Mutations in a minibinder against pyridoxamine 5'-phosphate oxidase

Target, pyridoxamine 5'-phosphate oxidase from Actinomycetes: MASWQDVERAEPEFAQRVRALFDAHKHKTIATLRADGSPRISGIEAVFEGGELVFGSMPNARKGADLRSDPRFALHSATVDPVEGAEAQWPGEAKISGRAIAAGPITEERDGDRFHADIAEVVHTHLNQEATMLVIEWRSPPQGLRRIERE

Starting binder: MEEFWAIKDKFNAIIEESKKSGLSPVEQDKFADEVTEKKKATMAKHIKENDLPISLASLNSMF

Folding the sequences together gives this model.
Amino acid sequence: MASWQDVERAEPEFAQRVRALFDAHKHKTIATLRADGSPRISGIEAVFEGGELVFGSMPNARKGADLRSDPRFALHSATVDPVEGAEAQWPGEAKISGRAIAAGPITEERDGDRFHADIAEVVHTHLNQEATMLVIEWRSPPQGLRRIERE
Amino acid sequence: MEEFWAIKDKFNAIIEESKKSGLSPVEQDKFADEVTEKKKATMAKHIKENDLPISLASLNSMF
Repeated sequence: MASWQDVERAEPEFAQRVRALFDAHKHKTIATLRADGSPRISGIEAVFEGGELVFGSMPNARKGADLRSDPRFALHSATVDPVEGAEAQWPGEAKISGRAIAAGPITEERDGDRFHADIAEVVHTHLNQEATMLVIEWRSPPQGLRRIERE
Repeated sequence: MEEFWAIKDKFNAIIEESKKSGLSPVEQDKFADEVTEKKKATMAKHIKENDLPISLASLNSMF
């Protein structure tokens, strides 16, 4: 698995597009696993900092407890619907999945959990320039980037 | 705002105290989920009643 910096170095243009989608909105959506293995969906702030994808949770946040029990996560950018008549301008959406690595408290003054992403997969979904085909691009270390186009 | 954070801390303390109860990990998780739903509702009501400048997205990220 890889750091965000590894993704940037391997596929800089792909990484830049994915980062832009995440940075467009402060809040993202994360999937984590409950103690019984069932899924949980939560809102979360995530940022790219120092070559890492970094996200945190407040003390006793349910997603933080989940990640301490099972570090597997999937993160989705904020979603925006295509606008009728301007589908070519749709920003697309992105997903990052992997394992959360505990990285200490959010700040010295407040409790909380801070995590860095150990990335297994990054996906970017968008439309082609004509807005006629769905484009799915993904990178999975060590395999690299692959692309699918659909009508 | 001090009352808002006090509400959050009260519910968090309930969850922390329950860790001493001898529940299984799954039972503890379910209890914490139930308490968190009450926490969300109480904090959301407090925001609305006091016209606090806290967005729903920011509130939801706290859980």

All structures, and all gains or losses in binding, were computed rather than measured.

1. The first variant put phenylalanine in place of Pro25, tyrosine in place of Asp29 and histidine in place of Ala57. What these mutations did to predicted binding was weaken it. The first two sat in the binder's helix 2 and the third in helix 3, and each brought in a bulky ring. Neither the starting design nor the variant could be placed reliably on the target, so no contact could explain the loss. The starting design remained the template.

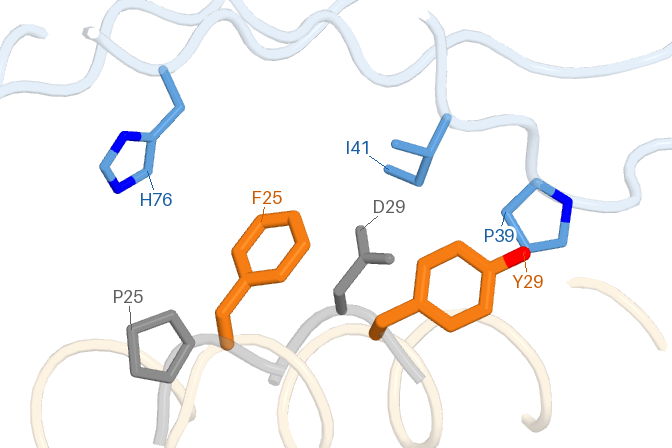
Tyrosine in place of Asp29 and phenylalanine in place of Pro25 near target Pro39, Ile41 and His76, with the old binder laid onto the new pose, old side chains in gray, new ones in orange and target residues in blue. Here and below, any dashes link polar atoms that lie close in one sampled model; only those that persist from model to model count as bonds in the text.

2. With leucine in place of Asp33, glutamine in place of Asn60 and glutamine in place of Met62, the variant was classed as affinity-reducing in the prediction. Helix 2 lost a negative charge, while helix 3 gained a longer amide at position 60 and a more polar side chain at 62. The binding pose was still uncertain, leaving the decline unexplained, and the mutations were dropped.

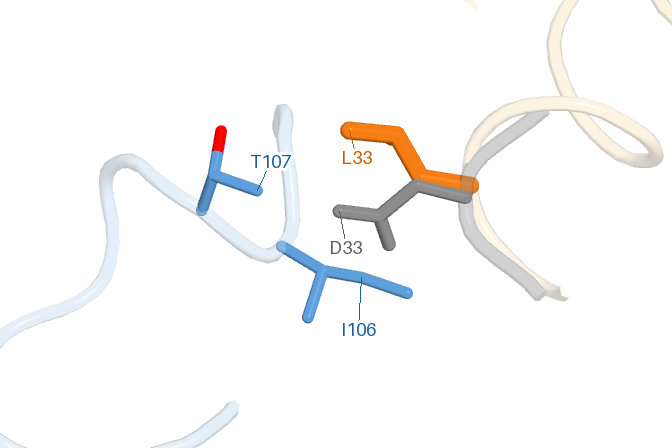
Leucine in place of Asp33 near target Ile106 and Thr107, with the old binder laid onto the new pose.

3. As a result of glycine in place of Glu16 and glutamine in place of Asp33, predicted affinity toward the target was lost. Two acidic side chains disappeared, one from helix 1 and one from helix 2. Glycine also tends to destabilize helices, which may have contributed, but there was no dependable pose against which to check this. The template stayed as it was.

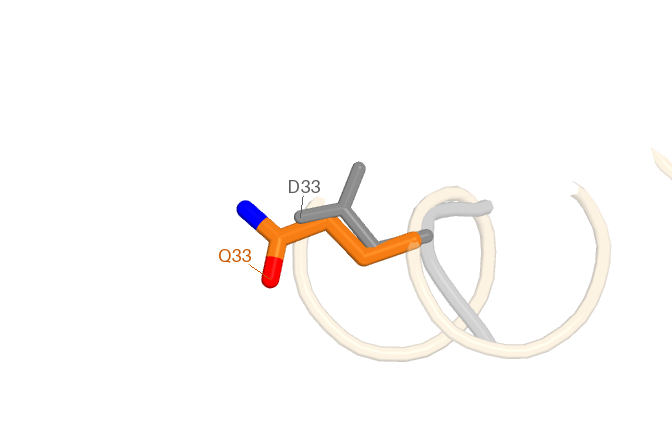
Glutamine in place of Asp33, with the old binder laid onto the new pose and no target residue near enough to draw.

4. In the variant with methionine in place of Ala57, lysine in place of Ser58 and valine in place of Met62, predicted recognition of the target was poorer than in the template. All three lay in helix 3, which gained a long hydrophobic side chain, a positive charge and a β-branched residue. The model again found no convincing pose, so the loss could not be traced to any of them. None was kept.

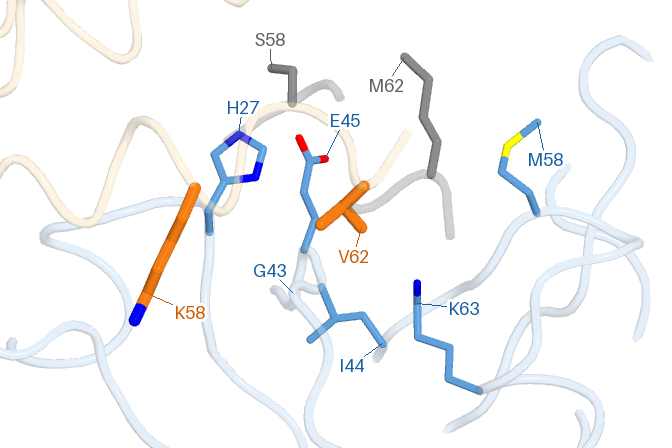
Valine in place of Met62 and lysine in place of Ser58, with target His27, Gly43, Ile44, Glu45, Met58 and Lys63.

5. The variant with isoleucine in place of Val26, aspartate in place of Ser58 and aspartate in place of Asn60 was predicted to be about as effective a binder as the template. It did, however, adopt a defined pose. In helix 2, the binder's Ile26 rested against target Ala35 and Asp36. In helix 3, its Asp58 formed a salt bridge with target Lys26 and a hydrogen bond to target His27, while its Asp60 hydrogen-bonded to the backbone of target Gly43. Asp58 also lay close to the like-charged target Glu45, a possible cost. The new contacts brought no clear overall gain, and the template was retained.

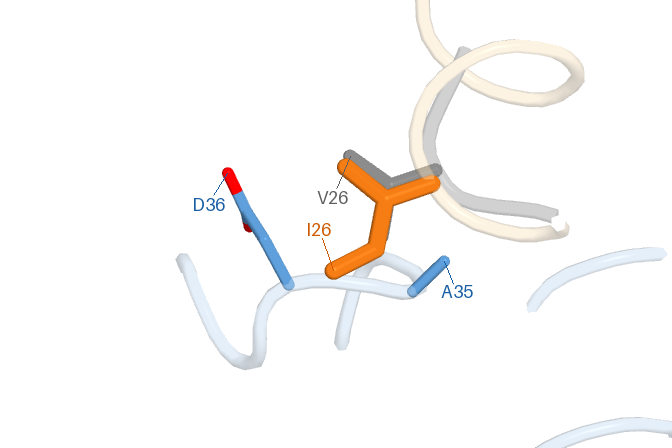
Isoleucine in place of Val26, with target Ala35 and Asp36.

6. Grafting isoleucine in place of Val26 and glutamine in place of Ala57 onto the template left its predicted grip on the target about the same. This time there was no trustworthy pose. The extra carbon at binder position 26 was therefore not enough to settle the binder in this combination, which hinted that the previous pose owed more to the aspartates in helix 3. Neither mutation was carried forward.

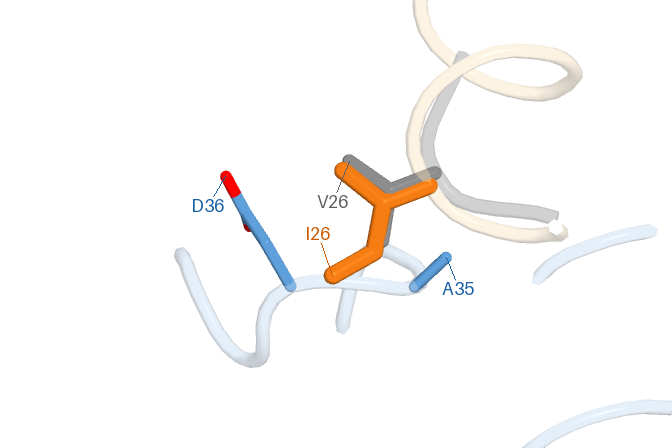
Isoleucine in place of Val26 in this variant, beside target Ala35 and Asp36.

7. What leucine in place of Glu16 and tryptophan in place of Ala32 did to binding, as modelled, was weaken it. These mutations made helices 1 and 2 more hydrophobic. Such side chains generally help only when they find a complementary surface, and with the pose unresolved there was no evidence that they had. Both were discarded.

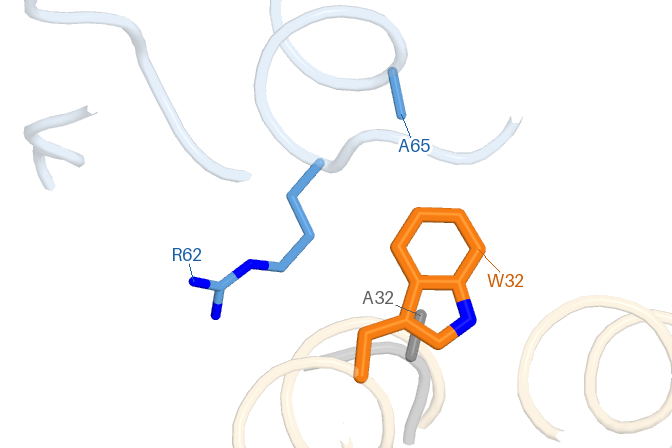
Tryptophan in place of Ala32, with target Arg62 and Ala65.

8. The next variant had glutamine in place of Ser61 and serine in place of Phe63, and its computed classification was roughly affinity-neutral. It lengthened a polar side chain near the end of helix 3 and removed the aromatic ring from the binder's last residue. Since neither design docked convincingly, the tie said little about what these positions would tolerate in a formed interface. The starting design was still the template.

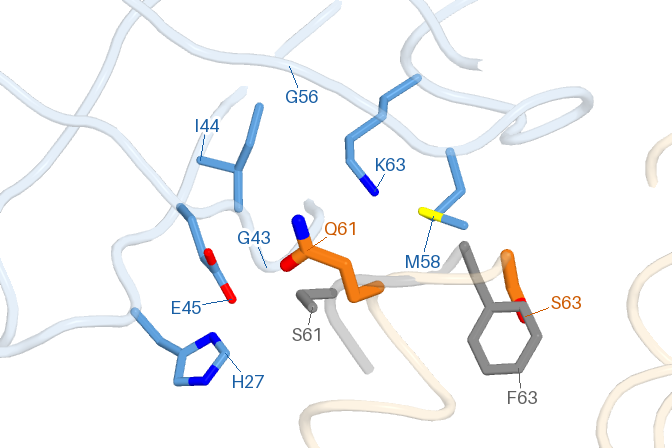
Glutamine in place of Ser61 and serine in place of Phe63, with target His27, Gly43, Ile44, Glu45, Gly56, Met58 and Lys63.

9. As a result of aspartate in place of Lys8, glutamate in place of Thr42 and aspartate in place of Ser58, predicted affinity was gained. The binder now had a defined pose. Its Asp58 again paired with target Lys26 and hydrogen-bonded to target His27, despite the nearby target Glu45. Its Asp8, in helix 1, only grazed target Met58, and its Glu42, in helix 2, made no consistent contact.

Both variants that had docked so far carried Asp58, suggesting that this carboxylate anchored helix 3. It could not take sole credit, since variant 5 had made the same contacts without a gain. The shift toward negative charge may also have suited a site rich in arginine and lysine. This variant became the template, with all three mutations.

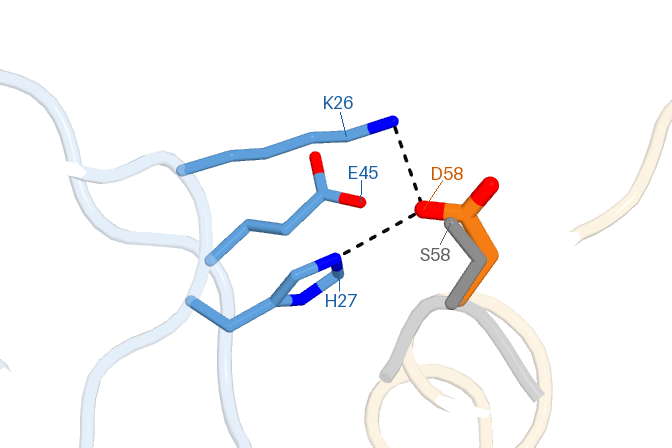
Aspartate in place of Ser58, with target Lys26, His27 and Glu45.

10. In the variant with glutamate in place of Thr36 and threonine in place of Met62, modelled recognition of the target was improved over the template. The contacts did not show why. In helix 2, the binder's Glu36 lay against target Arg62 just as the threonine had, without forming a salt bridge. In helix 3, its Thr62 kept both the packing against target Met58 and the backbone-to-backbone hydrogen bond with it, a bond that needs no particular side chain. The binder's Phe63 even lost a backbone hydrogen bond to target Arg62. Both mutations entered the template.

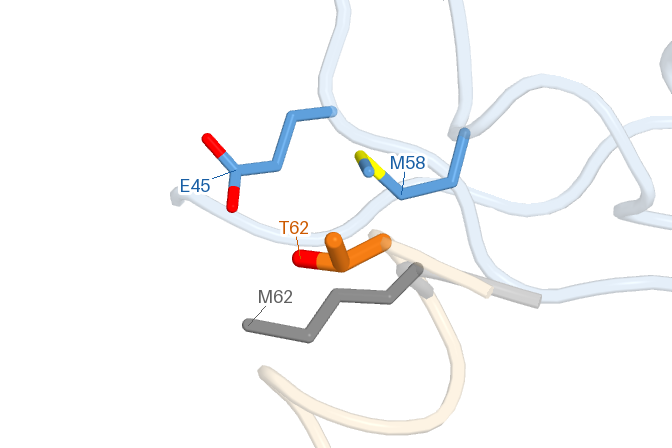
Threonine in place of Met62, with target Glu45 and Met58.

11. With histidine in place of Asn12 and tyrosine in place of Val26, the variant was predicted to be a much weaker binder than the template. The binder's Asn12, in helix 1, had hydrogen-bonded to and leaned on target Asn60, and its Val26 had fitted against target Ala35 and Asp36. After the mutations, no reliable pose remained. Histidine may have been unable to reproduce the amide's geometry, or tyrosine may have been too large for a spot that had accommodated valine and isoleucine. The two effects could not be separated, and the template was unchanged.

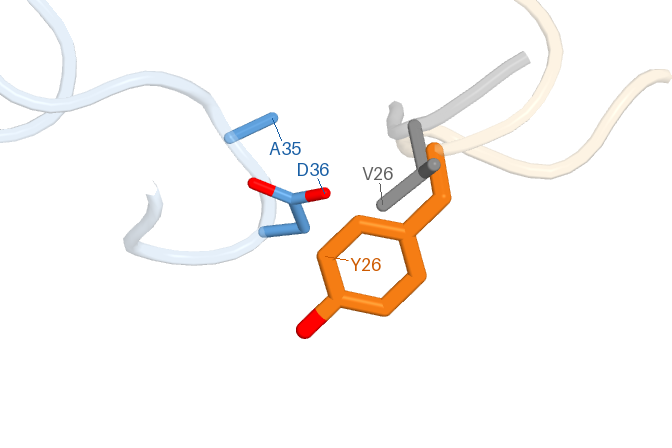
Tyrosine in place of Val26, with target Ala35 and Asp36.

12. Grafting threonine in place of Glu36, glycine in place of Asp51 and isoleucine in place of Ala57 onto the template greatly loosened its predicted grip. The restored Thr36 still lay against target Arg62, and binder position 51, in a loop, had no lasting target contact before or after. The small Ala57 had nestled against target His27, whereas the larger isoleucine scarcely reached it.

Elsewhere, hydrogen bonds were lost between binder Asn12 and target Asn60, binder Asn60 and target Lys63, and binder Ser61 and the backbone of target Ile44. Only binder Asp29 gained one, a backbone bond to target Arg62. The branched isoleucine may have displaced helix 3, or the glycine may have made the preceding loop too flexible. The variant was set aside.

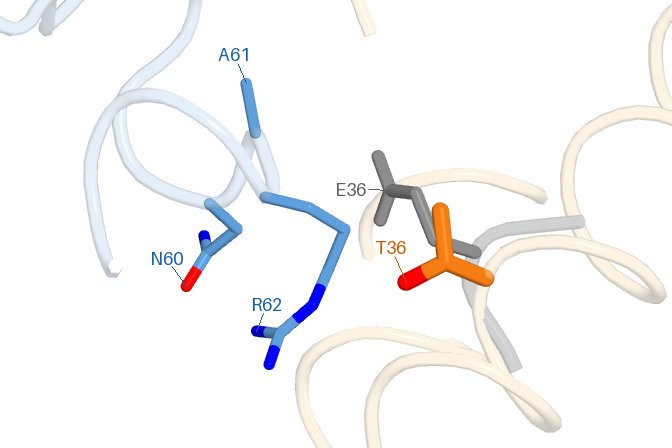
Threonine in place of Glu36, with target Asn60, Ala61 and Arg62.

13. What asparagine in place of Asp58 and isoleucine in place of Thr62 did to predicted binding was weaken it sharply. The pose became uncertain, so the contacts of binder Asp58 with target Lys26 and His27, and of binder Thr62 with target Met58, could no longer be established. Asparagine has nearly the shape of aspartate but cannot form a salt bridge, so the result fitted the idea that charge at position 58 anchored the binder. The isoleucine could have contributed too. The template kept Asp58 and Thr62.

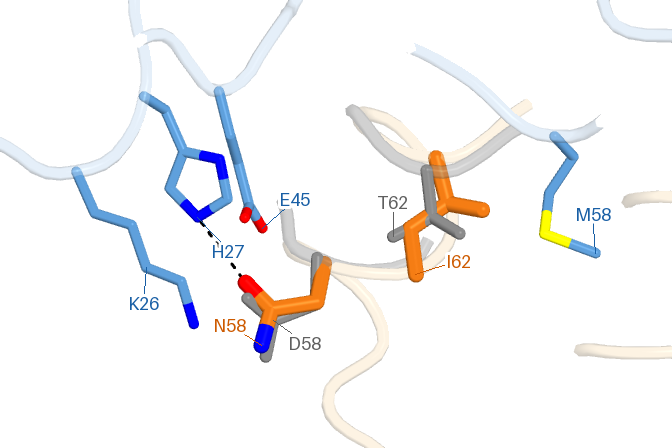
Isoleucine in place of Thr62 and asparagine in place of Asp58, with target Lys26, His27, Glu45 and Met58.

14. With phenylalanine in place of Asp8 and threonine in place of Glu36, the computed classification was strongly affinity-enhancing. In the template, the binder's Asp8 had formed a salt bridge with target Arg110. Phe8 gave this up and packed across target Met58, Pro59 and Arg110. A flat ring suits such a patch, since it can cover the nonpolar methionine and proline while lying along an arginine. Thr36 kept the contact with target Arg62.

Elsewhere, the binder's Glu16 and Lys19 gained hydrogen bonds to target Asn60, and its Ala32 came to rest on target Arg62. Its Asn12 no longer packed against target Asn60, and its Asp33 lost a salt bridge to target Arg62. Because Thr36 had also appeared in the much poorer variant 12, Phe8 was the likelier source of the gain, though it was never tested alone. This variant became the template.

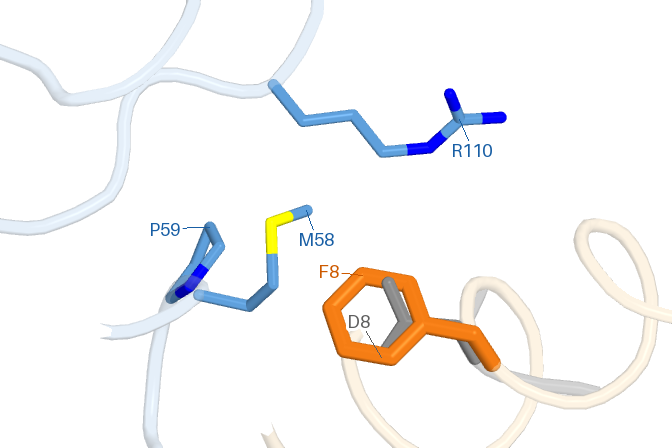
Phenylalanine in place of Asp8, with target Met58, Pro59 and Arg110.

15. As a result of leucine in place of Glu16 and aspartate in place of Ala57, much of the predicted affinity was lost. Leucine could not replace the hydrogen bond from binder Glu16 to target Asn60 and made no stable contact. The binder's Asn12 and Lys19 lost their bonds to that asparagine too, suggesting that the three had acted as a network. Asp57 still touched target His27, but it put a second negative charge beside binder Asp58, and binder Asn60 lost its backbone hydrogen bond to target Lys63. A regained salt bridge from binder Asp33 to target Arg62 evidently did not compensate. Neither mutation was adopted.

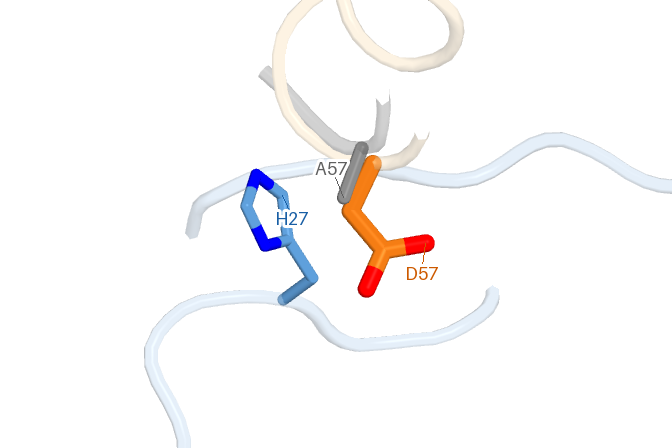
Aspartate in place of Ala57, with target His27.

16. In the variant with leucine in place of Phe8 and leucine in place of Ile15, predicted recognition was far poorer than in the template. In helix 1, Leu15 lay against target Asn60 as the isoleucine had. Leu8, however, only brushed target Met58 and no longer covered Pro59 or Arg110. The binder's Asn12 also lost its hydrogen bond to target Asn60, while its Asp33 again paired with target Arg62. The lost packing suggested that position 8 needed the breadth of a ring as well as hydrophobicity, although an effect of Leu15 could not be excluded. The template was retained.

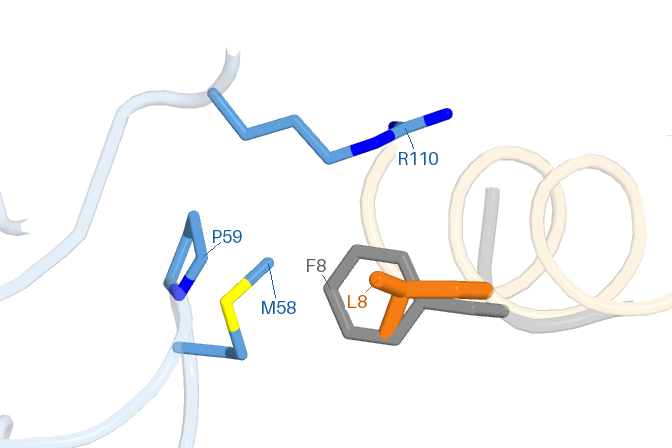
Leucine in place of Phe8, with target Met58, Pro59 and Arg110.

The best design was variant 14, which had a confidently modelled interface and was predicted to bind far better than the starting design. It carried phenylalanine in place of Lys8, glutamate in place of Thr42, aspartate in place of Ser58 and threonine in place of Met62. Position 36 had returned to threonine.

Final binder: MEEFWAIFDKFNAIIEESKKSGLSPVEQDKFADEVTEKKKAEMAKHIKENDLPISLADLNSTF

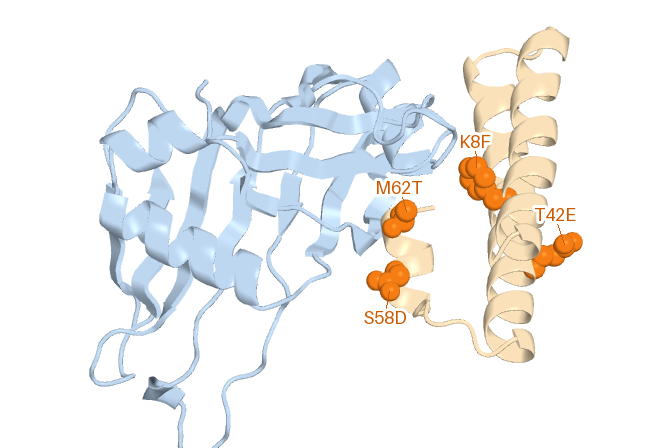
The whole final complex, with the target in pale blue, the binder in pale orange and the side chains that differ from the start as orange spheres.

The predictions favored a binder that engaged this target with all three helices. In helix 1, they favored an aromatic ring at position 8 over target Met58, Pro59 and Arg110, supported by Trp5 on the same patch and by Asp9 paired with Arg110. They also favored polar side chains at 12, 16 and 19 around target Asn60, with Ile15 packed alongside.

In helix 2, the preferred design had a compact hydrophobic residue at 26 against target Ala35 and Asp36, and small residues at 32 and 36 against target Arg62. Its Asp29 and Asp33 formed salt bridges with target Arg40, and Asp29 also paired with target Arg62, though it lay near target Asp66.

In helix 3, the predictions favored a carboxylate at 58 for target Lys26 and His27, next to a small alanine at 57. Binder Ser61 hydrogen-bonded to target His27, Ile44 and Lys63, binder Asn60 added a backbone bond to Lys63, and binder Thr62 and Phe63 lay against target Met58.

The changes to avoid, each seen only alongside other mutations, were removing the ring at 8 or the charge at 58, placing leucine at 16, introducing larger rings at 12 or 26, and putting a branched or acidic residue at 57.